# Antibody Fv design against a Carnobacterium DUF1033 domain-containing protein

Target, the DUF1033 domain-containing protein: MFQVIELQGEYEPWWFFDDWKEQISQIKTFEIFDEALIDYQKKFELLYNEFPSYQTKKQYLAAFWDDEQNEYCPECEDDIQLFHSVMLLKEYNVIE

Starting Fv, with heavy chain (HC) and light chain (LC) each numbered sequentially: VH: QVQLLESGAELARPGASVKLSCKASGYTFNIYSDQWVRQRPGQGLEWIGAIYPHFGIIRYSQKFKGKATLTADTSSSTASMQLSSLASEDSAVYYCARYVRRAEYWGQGTSVTVSS VL: DIQMTQSPSSLSASLGGKVTITCKANQDVDIWLAWYQHKPGKGPRLLIYYTDKLESGISSRFSGSGSGRDYSFSISNLEPEDAATYYCLQSEYYPYTFGGGTKLEIK

Here is the predicted structure of the unmutated complex.
């Protein structure tokens, strides 16, 4: 099973901190890799077209942001960078 | 400023092959797509296929599988389409399009004429 | 393959008027619907992407709307240079497919 995962949160998706699943906004699951890849490509392009900054890791991990669009963190008493991310995973593992 | 330059007009005999190219001037991008569209005389636009090097995606319309072969060389910003086993119905104007972020660029069109 | 039924196939309209062109898909294509202008001797020109987003440098006289399977494209305050053939393109599913086109004449 392949997962295409959209995330929004305080850090990029490739860190996989213990609470990383709290950033998930949508999961779509596919049996066929080719179908998952197309879904990933479309979600990637939406973010790529919307945000000025991006970074990719491995083949199918991507984070997008706008340096001028931050979220206030009351606990930090400061603005923090918000990331919009998409991943394609196999059995919830990074595809090498 | 990005411009797409397509290769020049082609005159070919039936059964031959031609290779059309589409080169972007200006920036080189590693995340982009290149797509091919044709228009036969008196007909509408037909989508041929697309290549997305970053994703490893190459797709063809069923009509053009076996007819068209798409390649791309990201380092030279050049995409190419080879048309094989040419027939008279392949006479058309062929356009390339390149998508980079929200920017879409179109070539001027390449005329292919197949005659005996 | 997704079939895009574009209507009408041709129309004639007066300067300063408004026209509306429709595309109907045989499956849901979500936001992945674009509108193109094509004039003889030139490459196609993107006008509307993601159903209703105006492409950079395109006049706000052009607009799009729709969802699911039913999409509309309109041109207001018609000008002589609007004479062209217009196409919808769906890009939700491979292969991408154009509508049959609408030839617009300005009288």
């Amino acid at each position: 099973m392949f997962q295409v995962i959209e995330l929004q949160g305080e850090y990029e998706p490739w860190w996989f901190f213990d609470d990383w699943k709290e950033q998930i906004s949508q999961i779509k699951t596919f049996e066929i890799f080719d179908e998952a890849l197309i879904d990933y490509q479309k979600k990637f392009e939406l973010l790529y077209n919307e945000f000025p900054s991006y970074q990719t890791k491995k083949q199918y991990l991507a984070a997008f942001w706008d340096d001028e669009q931050n979220e206030y963190c009351p606990e930090c008493e400061d603005d923090i960078q918000l990331f919009h991310s998409v991943m394609l995973l196999k059995e919830y593992n990074v595809i090498e | 400023q990005v411009q797409l330059l397509e290769s020049g007009a082609e005159l070919a005999r039936p059964g031959a092959s031609v290779k059309l190219s589409c080169k972007a001037s200006g920036y080189t991008f590693n995340i982009y797509s290149d797509q091919w569209v044709r228009q036969r005389p008196g007909q509408g636009l037909e989508w041929i296929g697309a290549i997305y090097p970053h994703f490893g995606i190459i797709r063809y319309s069923q009509k053009f599988k076996g007819k068209a072969t798409l390649t791309a060389d990201t380092s030279s910003s050049t995409a190419s389409m080879q048309l094989s086993s040419l027939a008279s119905e392949d006479s058309a104007v062929y356009y390339c399009a390149r998508y980079v972020r929200r920017a879409e660029y179109w070539g001027q069109g390449t005329s292919v004429t197949v005659s005996s | 393959d997704i079939q895009m039924t574009q209507s009408p196939s041709s129309l004639s309209a007066s300067l300063g008027g408004k026209v509306t062109i429709t595309c109907k898909a045989n499956q849901d294509v979500d936001i992945w619907l674009a509108w193109y202008q094509h004039k003889p001797g030139k490459g196609p020109r993107l006008l509307i992407y993601y159903t209703d987003k105006l492409e950079s440098g395109i006049s706000s006289r052009f607009s799009g709307s729709g969802s699911g399977r039913d999409y509309s494209f309109s041109i207001s305050n018609l000008e002589p240079e609007d004479a062209a053939t217009y196409y919808c393109l769906q890009s939700e599913y491979y292969p991408y497919t154009f509508g049959g086109g609408t030839k617009l004449e300005i009288k």

All structures and binding effects described here were inferred by computation rather than observed.

## 1. HC F29D + HC Y99W

The HC F29D + HC Y99W mutant was predicted to bind better than the starting design. Neither original residue had a steady target contact. HC Asp29 now hydrogen-bonded to target Tyr48 and Tyr54, while HC Trp99 packed against target Glu45 and hydrogen-bonded to it. Either could have supplied the gain, and the mutant became the template for further substitutions.

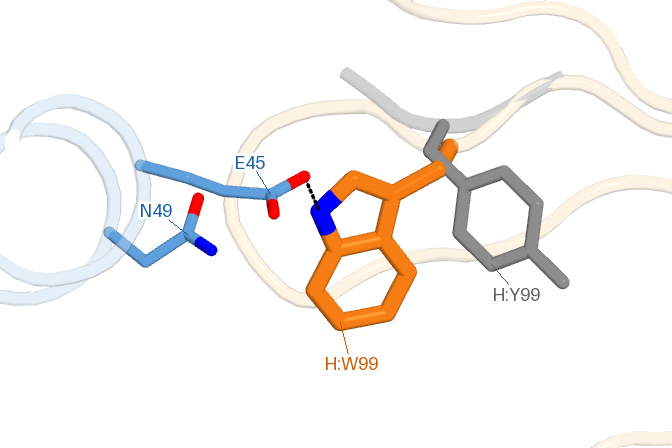
HC Y99W near target Glu45 and Asn49, with the old side chain gray, the new one orange and target residues blue. Here and below, any dashes link polar atoms that lie close in one sampled model; the description keeps to bonds found in a majority of the models.

## 2. HC I31T + LC S91A

Relative to the template, HC I31T + LC S91A weakened the predicted interaction. HC Ile31 had packed against target Phe44, Tyr48 and Tyr54. Threonine added hydrogen bonds but gave up the Tyr48 packing, probably a poor trade on this aromatic patch. LC Ala91 kept the backbone hydrogen bond to target Lys42. The template was retained.

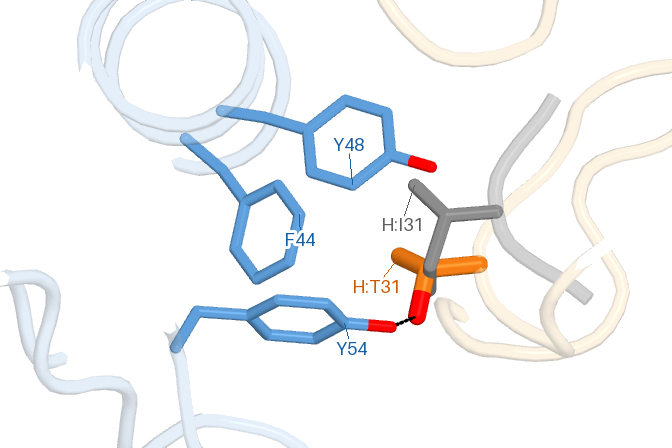
HC I31T beside target Phe44, Tyr48 and Tyr54.

## 3. LC W32K + LC E92Y

LC W32K + LC E92Y worsened modelled binding and was dropped. LC Trp32 had covered target Lys42 and Leu46, whereas lysine found no steady contact. LC Tyr92 only grazed Lys42, losing the glutamate's salt bridge and backbone hydrogen bond. Hydrogen bonds to target Asn49 also disappeared, and new HC packing on target Ile38 apparently did not compensate.

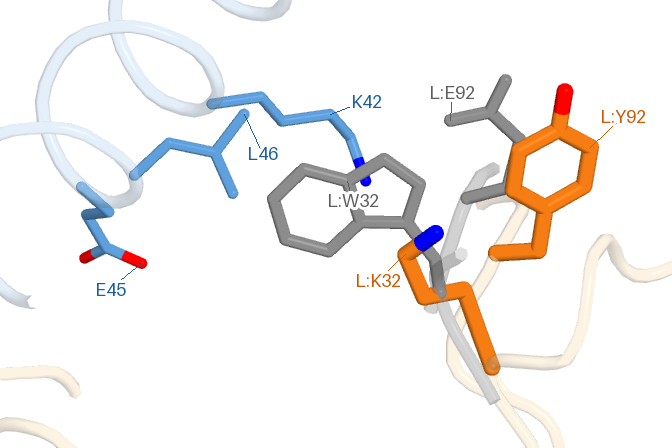
LC W32K + LC E92Y near target Lys42, Glu45 and Leu46.

## 4. HC F55K + HC R59I + LC Y50L

With HC F55K + HC R59I + LC Y50L, predicted affinity fell far below the template's. No reliable pose emerged, so only the former contacts could be read. HC Phe55 had packed against target Tyr40, Gln41 and Phe44, and HC Arg59 had formed a salt bridge with target Asp34. LC Tyr50 had contacted target Leu46 and Asn49. Blame could not be divided, and all were restored.

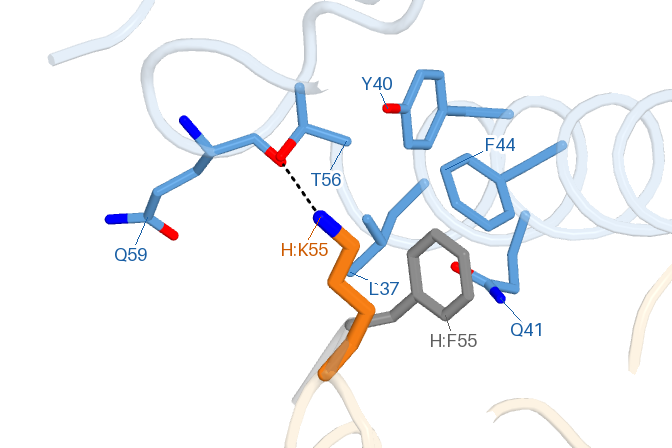
HC F55K with target Leu37, Tyr40, Gln41 and Phe44.

## 5. HC R59Y + LC W32V

The computed call for HC R59Y + LC W32V was weaker binding, so the template stood. HC Tyr59 traded the salt bridge with target Asp34 for packing on Ile38 and a hydrogen bond to Gln41. LC Val32 made no steady contact, and LC Tyr50 lost its hold on target Leu46 and Asn49. The large Trp32 ring may have supported this whole edge of the interface.

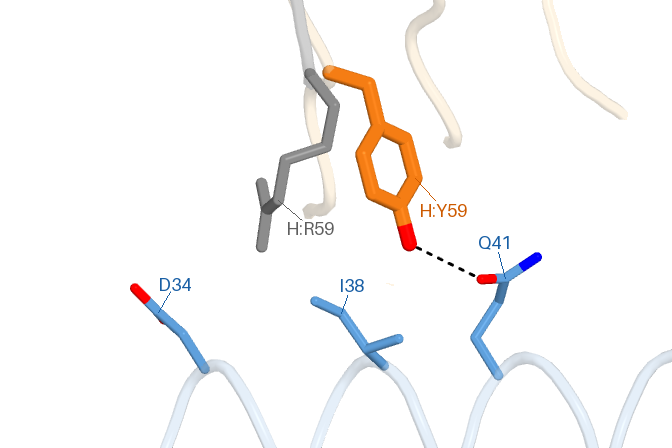
HC R59Y near target Asp34, Ile38 and Gln41.

## 6. HC S33I + LC Y96H

On the prediction, HC S33I + LC Y96H left binding about the same. Neither position touched the target steadily before or after, which fitted the outcome. HC Phe55 gained packing on target Leu37 without evident benefit, and the substitutions were not kept.

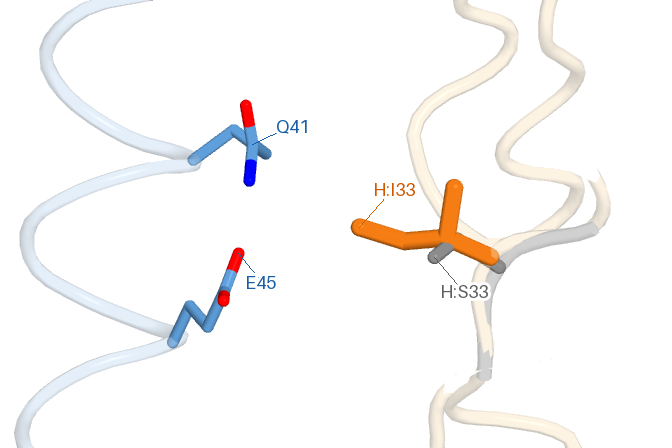
HC S33I near target Gln41 and Glu45.

## 7. HC W99N + LC E92W

The HC W99N + LC E92W mutant was predicted to bind much like the template, which stayed in place. HC Asn99 lost the tryptophan's contacts with target Glu45, and LC Trp92 merely brushed target Lys42, with no salt bridge. The contacts did not explain this tolerance, but it suggested that neither interaction was essential.

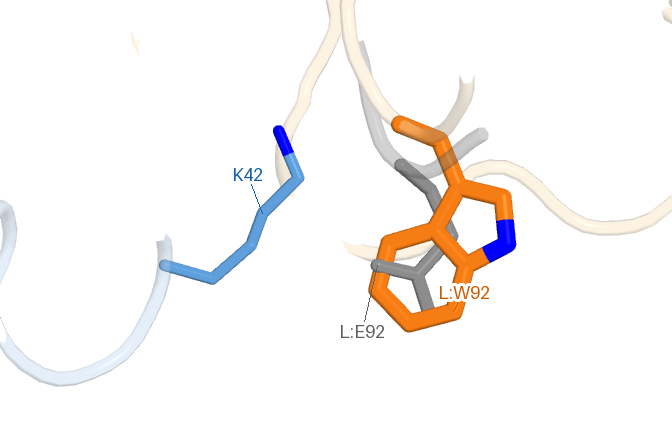
LC E92W beside target Lys42.

## 8. HC I31L + HC F55R

Relative to the template, HC I31L + HC F55R made the modelled interaction far weaker and was discarded. No trustworthy pose was found. Both original residues had packed on target Phe44 and its aromatic neighbours. As in mutant 4, a positive charge replaced HC Phe55, plausibly a mismatch for this surface, though the reshaped side chain at HC 31 may have contributed.

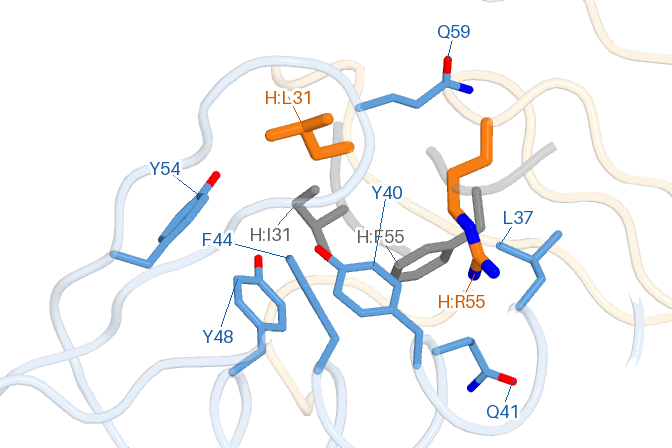
HC F55R + HC I31L laid onto the earlier design's pose, near target Tyr40, Phe44, Tyr48 and Tyr54.

## 9. HC R101E + LC Y94F

HC R101E + LC Y94F left predicted binding about level and was not adopted. HC Arg101 had packed on target Tyr48 and hydrogen-bonded to the backbone of Tyr48, Phe51 and Pro52. Glutamate hardly reached Tyr48, but HC Arg102 took up contacts there, perhaps compensating. LC Phe94 kept the packing on target Ile38 and lost the hydrogen bond to Gln41.

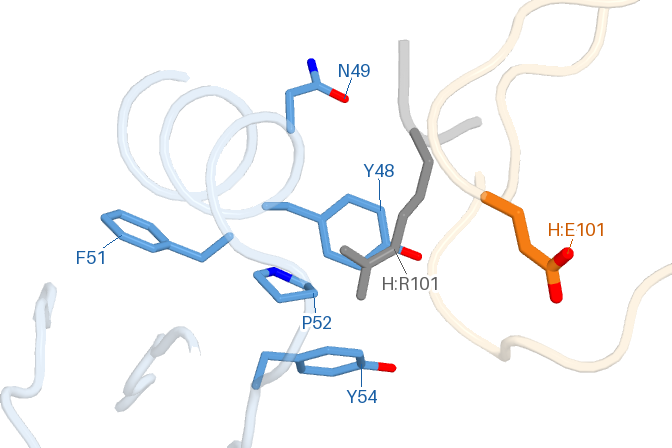
HC R101E near target Tyr48, Phe51 and Pro52.

## 10. HC I31T + HC R102G

With HC I31T + HC R102G, computed affinity was lower, and the template was kept. HC Thr31 again exchanged packing on target Tyr48 for hydrogen bonds. HC Gly102 retained its backbone hydrogen bond to target Asn49 but lost the arginine's side-chain contacts there. The salt bridge from LC Glu92 to target Lys42 also lapsed. Threonine at HC 31 had now accompanied both this decline and that of mutant 2, without being tested alone.

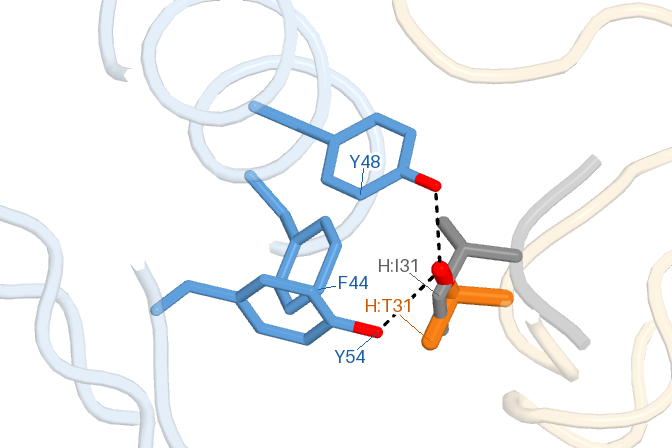
HC I31T against target Phe44, Tyr48 and Tyr54.

## 11. HC Y52F + LC Y94F

The call for HC Y52F + LC Y94F was far stronger predicted binding, and this mutant became the template. Each substitution removed a hydroxyl. HC Phe52 still packed on target Gln41 but lost its contacts with Glu45. LC Phe94 gave up the Gln41 hydrogen bond and stayed on target Ile38, where HC Ile57 joined it. A more hydrophobic cluster around Ile38 may have helped, although the contacts hardly explained so large a gain.

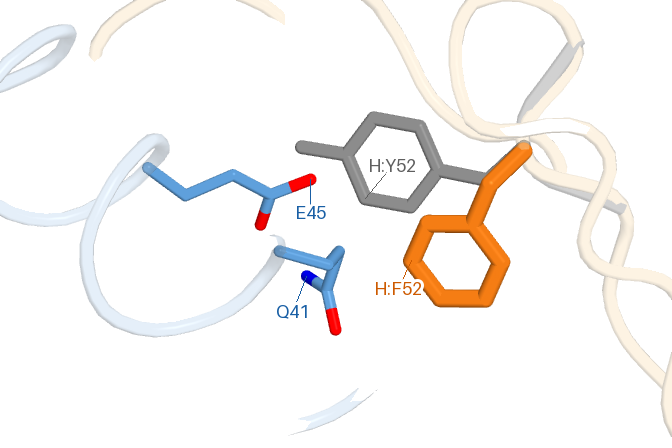
HC Y52F beside target Gln41 and Glu45.

## 12. HC S33E + HC F52Y

On the prediction, HC S33E + HC F52Y weakened binding, and it was set aside. HC Tyr52 hydrogen-bonded to target Gln41 and Glu45, while HC Glu33, like the serine, made no steady contact. An unpaired acid near target Glu45 could have been repulsive, so the decline could not be assigned to the restored hydroxyl.

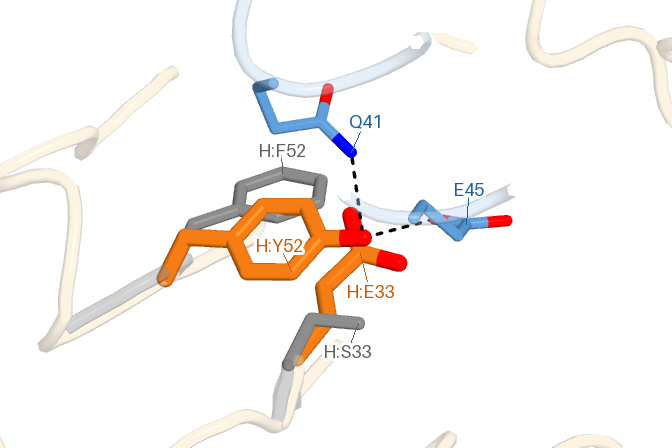
HC F52Y + HC S33E near target Gln41 and Glu45.

## 13. HC R101K + LC F94Y

The HC R101K + LC F94Y mutant was modelled to bind far worse and was not pursued. HC Lys101 still packed on target Tyr48 and bonded to the Pro52 backbone, but lost the arginine's hydrogen bonds to Tyr48 and Phe51. LC Tyr94 still packed on target Ile38. These modest changes did not account for the size of the drop.

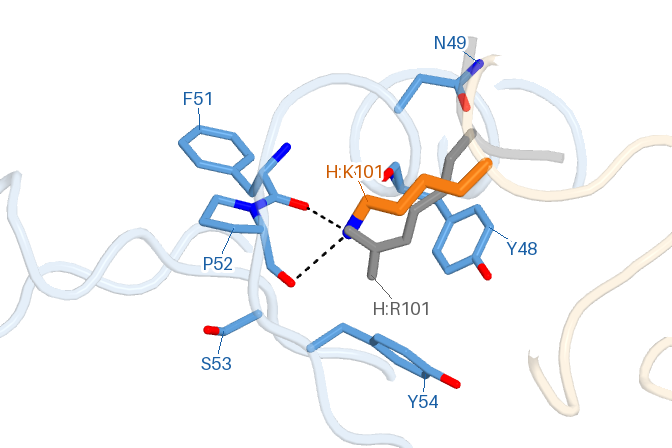
HC R101K near target Tyr48, Phe51 and Pro52.

## 14. HC S33I + HC W99Q

Relative to the template, HC S33I + HC W99Q weakened the computed interaction, so neither was kept. HC Ile33 only skimmed target Gln41 and Glu45. HC Gln99, like the tryptophan in this template, scarcely met target Glu45 and Asn49. The cost may have been indirect, since HC Asp29 lost packing on target Tyr48 and HC Arg102 lost its backbone hydrogen bond to Asn49.

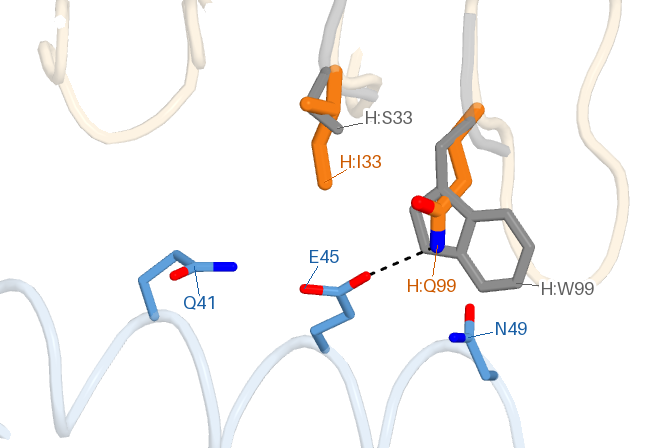
HC W99Q + HC S33I near target Gln41, Glu45 and Asn49.

## 15. HC F55K + HC I57D + HC W99N

HC F55K + HC I57D + HC W99N greatly worsened predicted binding and was discarded. The complex could not be placed with confidence. HC Ile57 had packed on target Leu37, Ile38 and Gln41, next to HC Phe55. Since W99N had been tolerated in mutant 7, putting charges at these hydrophobic contacts was the likelier cause.

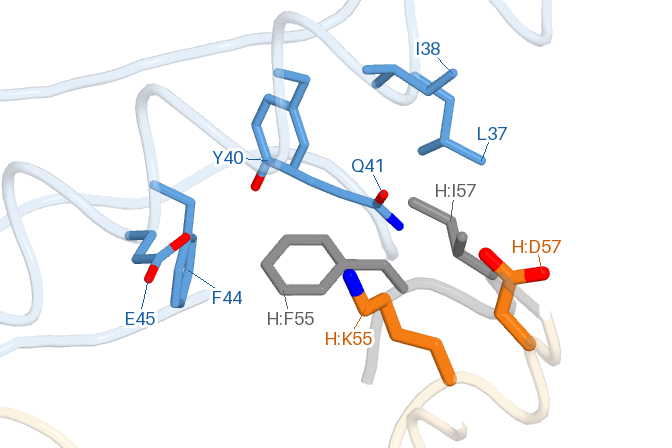
HC F55K + HC I57D near target Leu37, Ile38, Tyr40, Gln41 and Phe44.

## 16. HC F52Y + HC H54F + HC R101K

With HC F52Y + HC H54F + HC R101K, predicted affinity rose, and this mutant became the template. HC His54 had only grazed target Phe44 and Thr56, whereas phenylalanine packed on both. HC Tyr52 kept the packing on target Gln41. HC Lys101 bonded to the backbone of target Tyr48 and Phe51 and packed on Tyr48 and Asn49.

Phe54 was the most plausible contributor, though it was never isolated. F52Y and R101K had appeared in mutants 12 and 13, so this result shifted suspicion toward their partners there, HC S33E and LC F94Y.

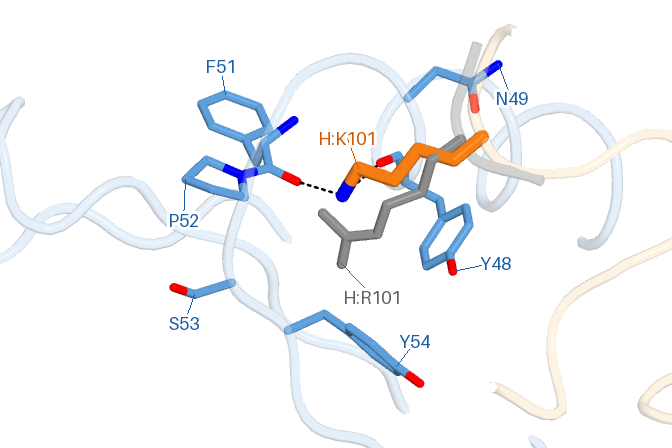
HC R101K beside target Tyr48, Asn49, Phe51 and Pro52.

## 17. HC F54L + HC I57M

The computed call for HC F54L + HC I57M was far weaker binding, and the template held. HC Leu54 reached target Phe44 but no longer Thr56. HC Met57 touched the same target residues as isoleucine: Leu37, Ile38 and Gln41. Both replacements were hydrophobic, suggesting that shape mattered too, although the contacts explained little of so large a loss.

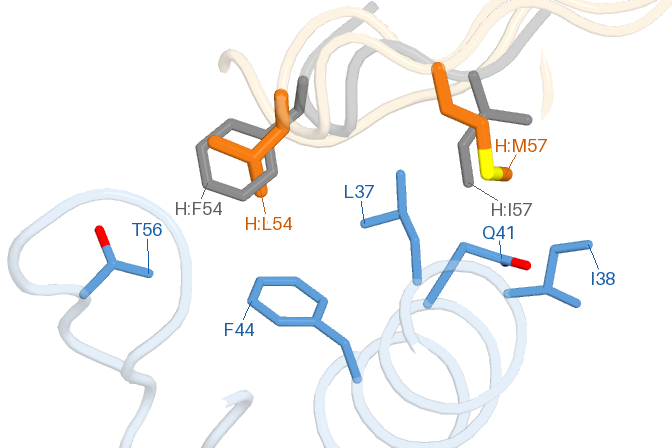
HC I57M + HC F54L near target Leu37, Ile38, Gln41, Phe44 and Thr56.

## 18. HC Y52S + LC E92D

On the prediction, HC Y52S + LC E92D made binding weaker, and it was not adopted. LC Asp92 preserved the salt bridge and backbone hydrogen bond to target Lys42. HC Ser52 replaced ring packing on target Gln41 with a hydrogen bond. Despite new contacts from HC Ser33 and Phe55, HC Phe54 lost target Thr56 and HC Trp99 lost target Glu45. The ring at HC 52 may have braced its neighbours.

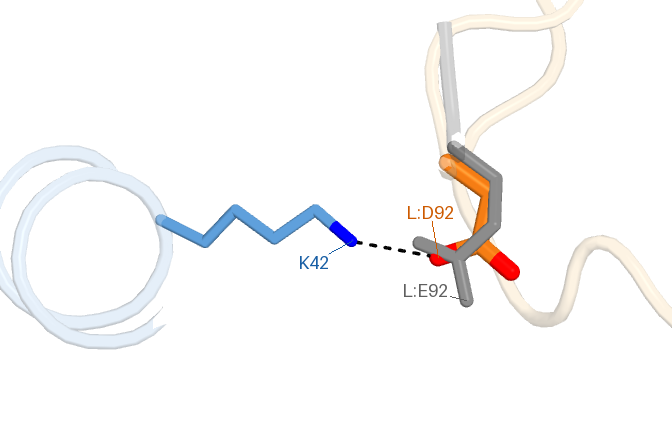
LC E92D beside target Lys42.

## The final design and what the target wants

Mutant 16 was the best overall, with a confidently modelled interface and far better predicted binding than the start. It carried HC F29D + HC H54F + HC Y99W + HC R101K + LC Y94F.

Final sequence: VH: QVQLLESGAELARPGASVKLSCKASGYTDNIYSDQWVRQRPGQGLEWIGAIYPFFGIIRYSQKFKGKATLTADTSSSTASMQLSSLASEDSAVYYCARWVKRAEYWGQGTSVTVSS VL: DIQMTQSPSSLSASLGGKVTITCKANQDVDIWLAWYQHKPGKGPRLLIYYTDKLESGISSRFSGSGSGRDYSFSISNLEPEDAATYYCLQSEYFPYTFGGGTKLEIK

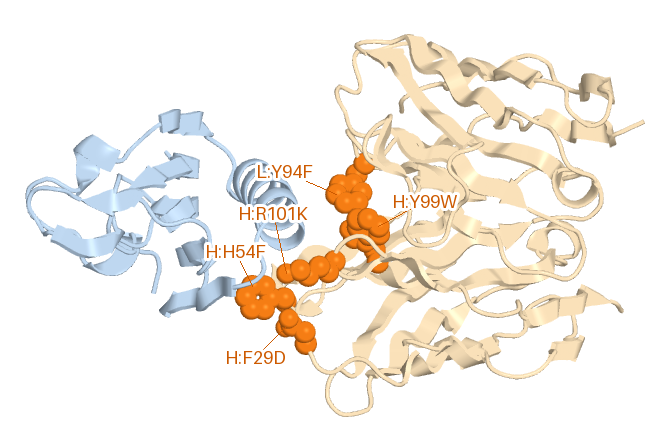
The final complex, with the target pale blue, the binder pale orange and side chains that differ from the start as orange spheres.

The predictions favored well-fitted hydrophobic cover along the target helix from Leu37 to Tyr48 and the adjoining Tyr54 and Thr56. Around target Phe44, this meant HC Ile31, Phe54 and Phe55. HC Ile57 and LC Phe94 suited target Ile38, either phenylalanine or tyrosine at HC 52 suited target Gln41, and LC Trp32 covered target Lys42 and Leu46.

Polar contacts framed this core. HC Asp29 met target Tyr48 and Tyr54, HC Arg59 paired with target Asp34, and HC Arg102 and LC Tyr50 held target Asn49. HC 99, HC 101 and LC 92 appeared more forgiving in some combinations.

The predictions argued most strongly against charge at HC 55, since every such mutant lost a reliable pose. They also disfavored giving up the rings at LC 32, HC 52 and HC 54, replacing HC Ile57, placing an acid at HC 33, and trading HC Ile31 packing for hydrogen bonds. Every mutant combined substitutions, so each single-position preference remained an inference.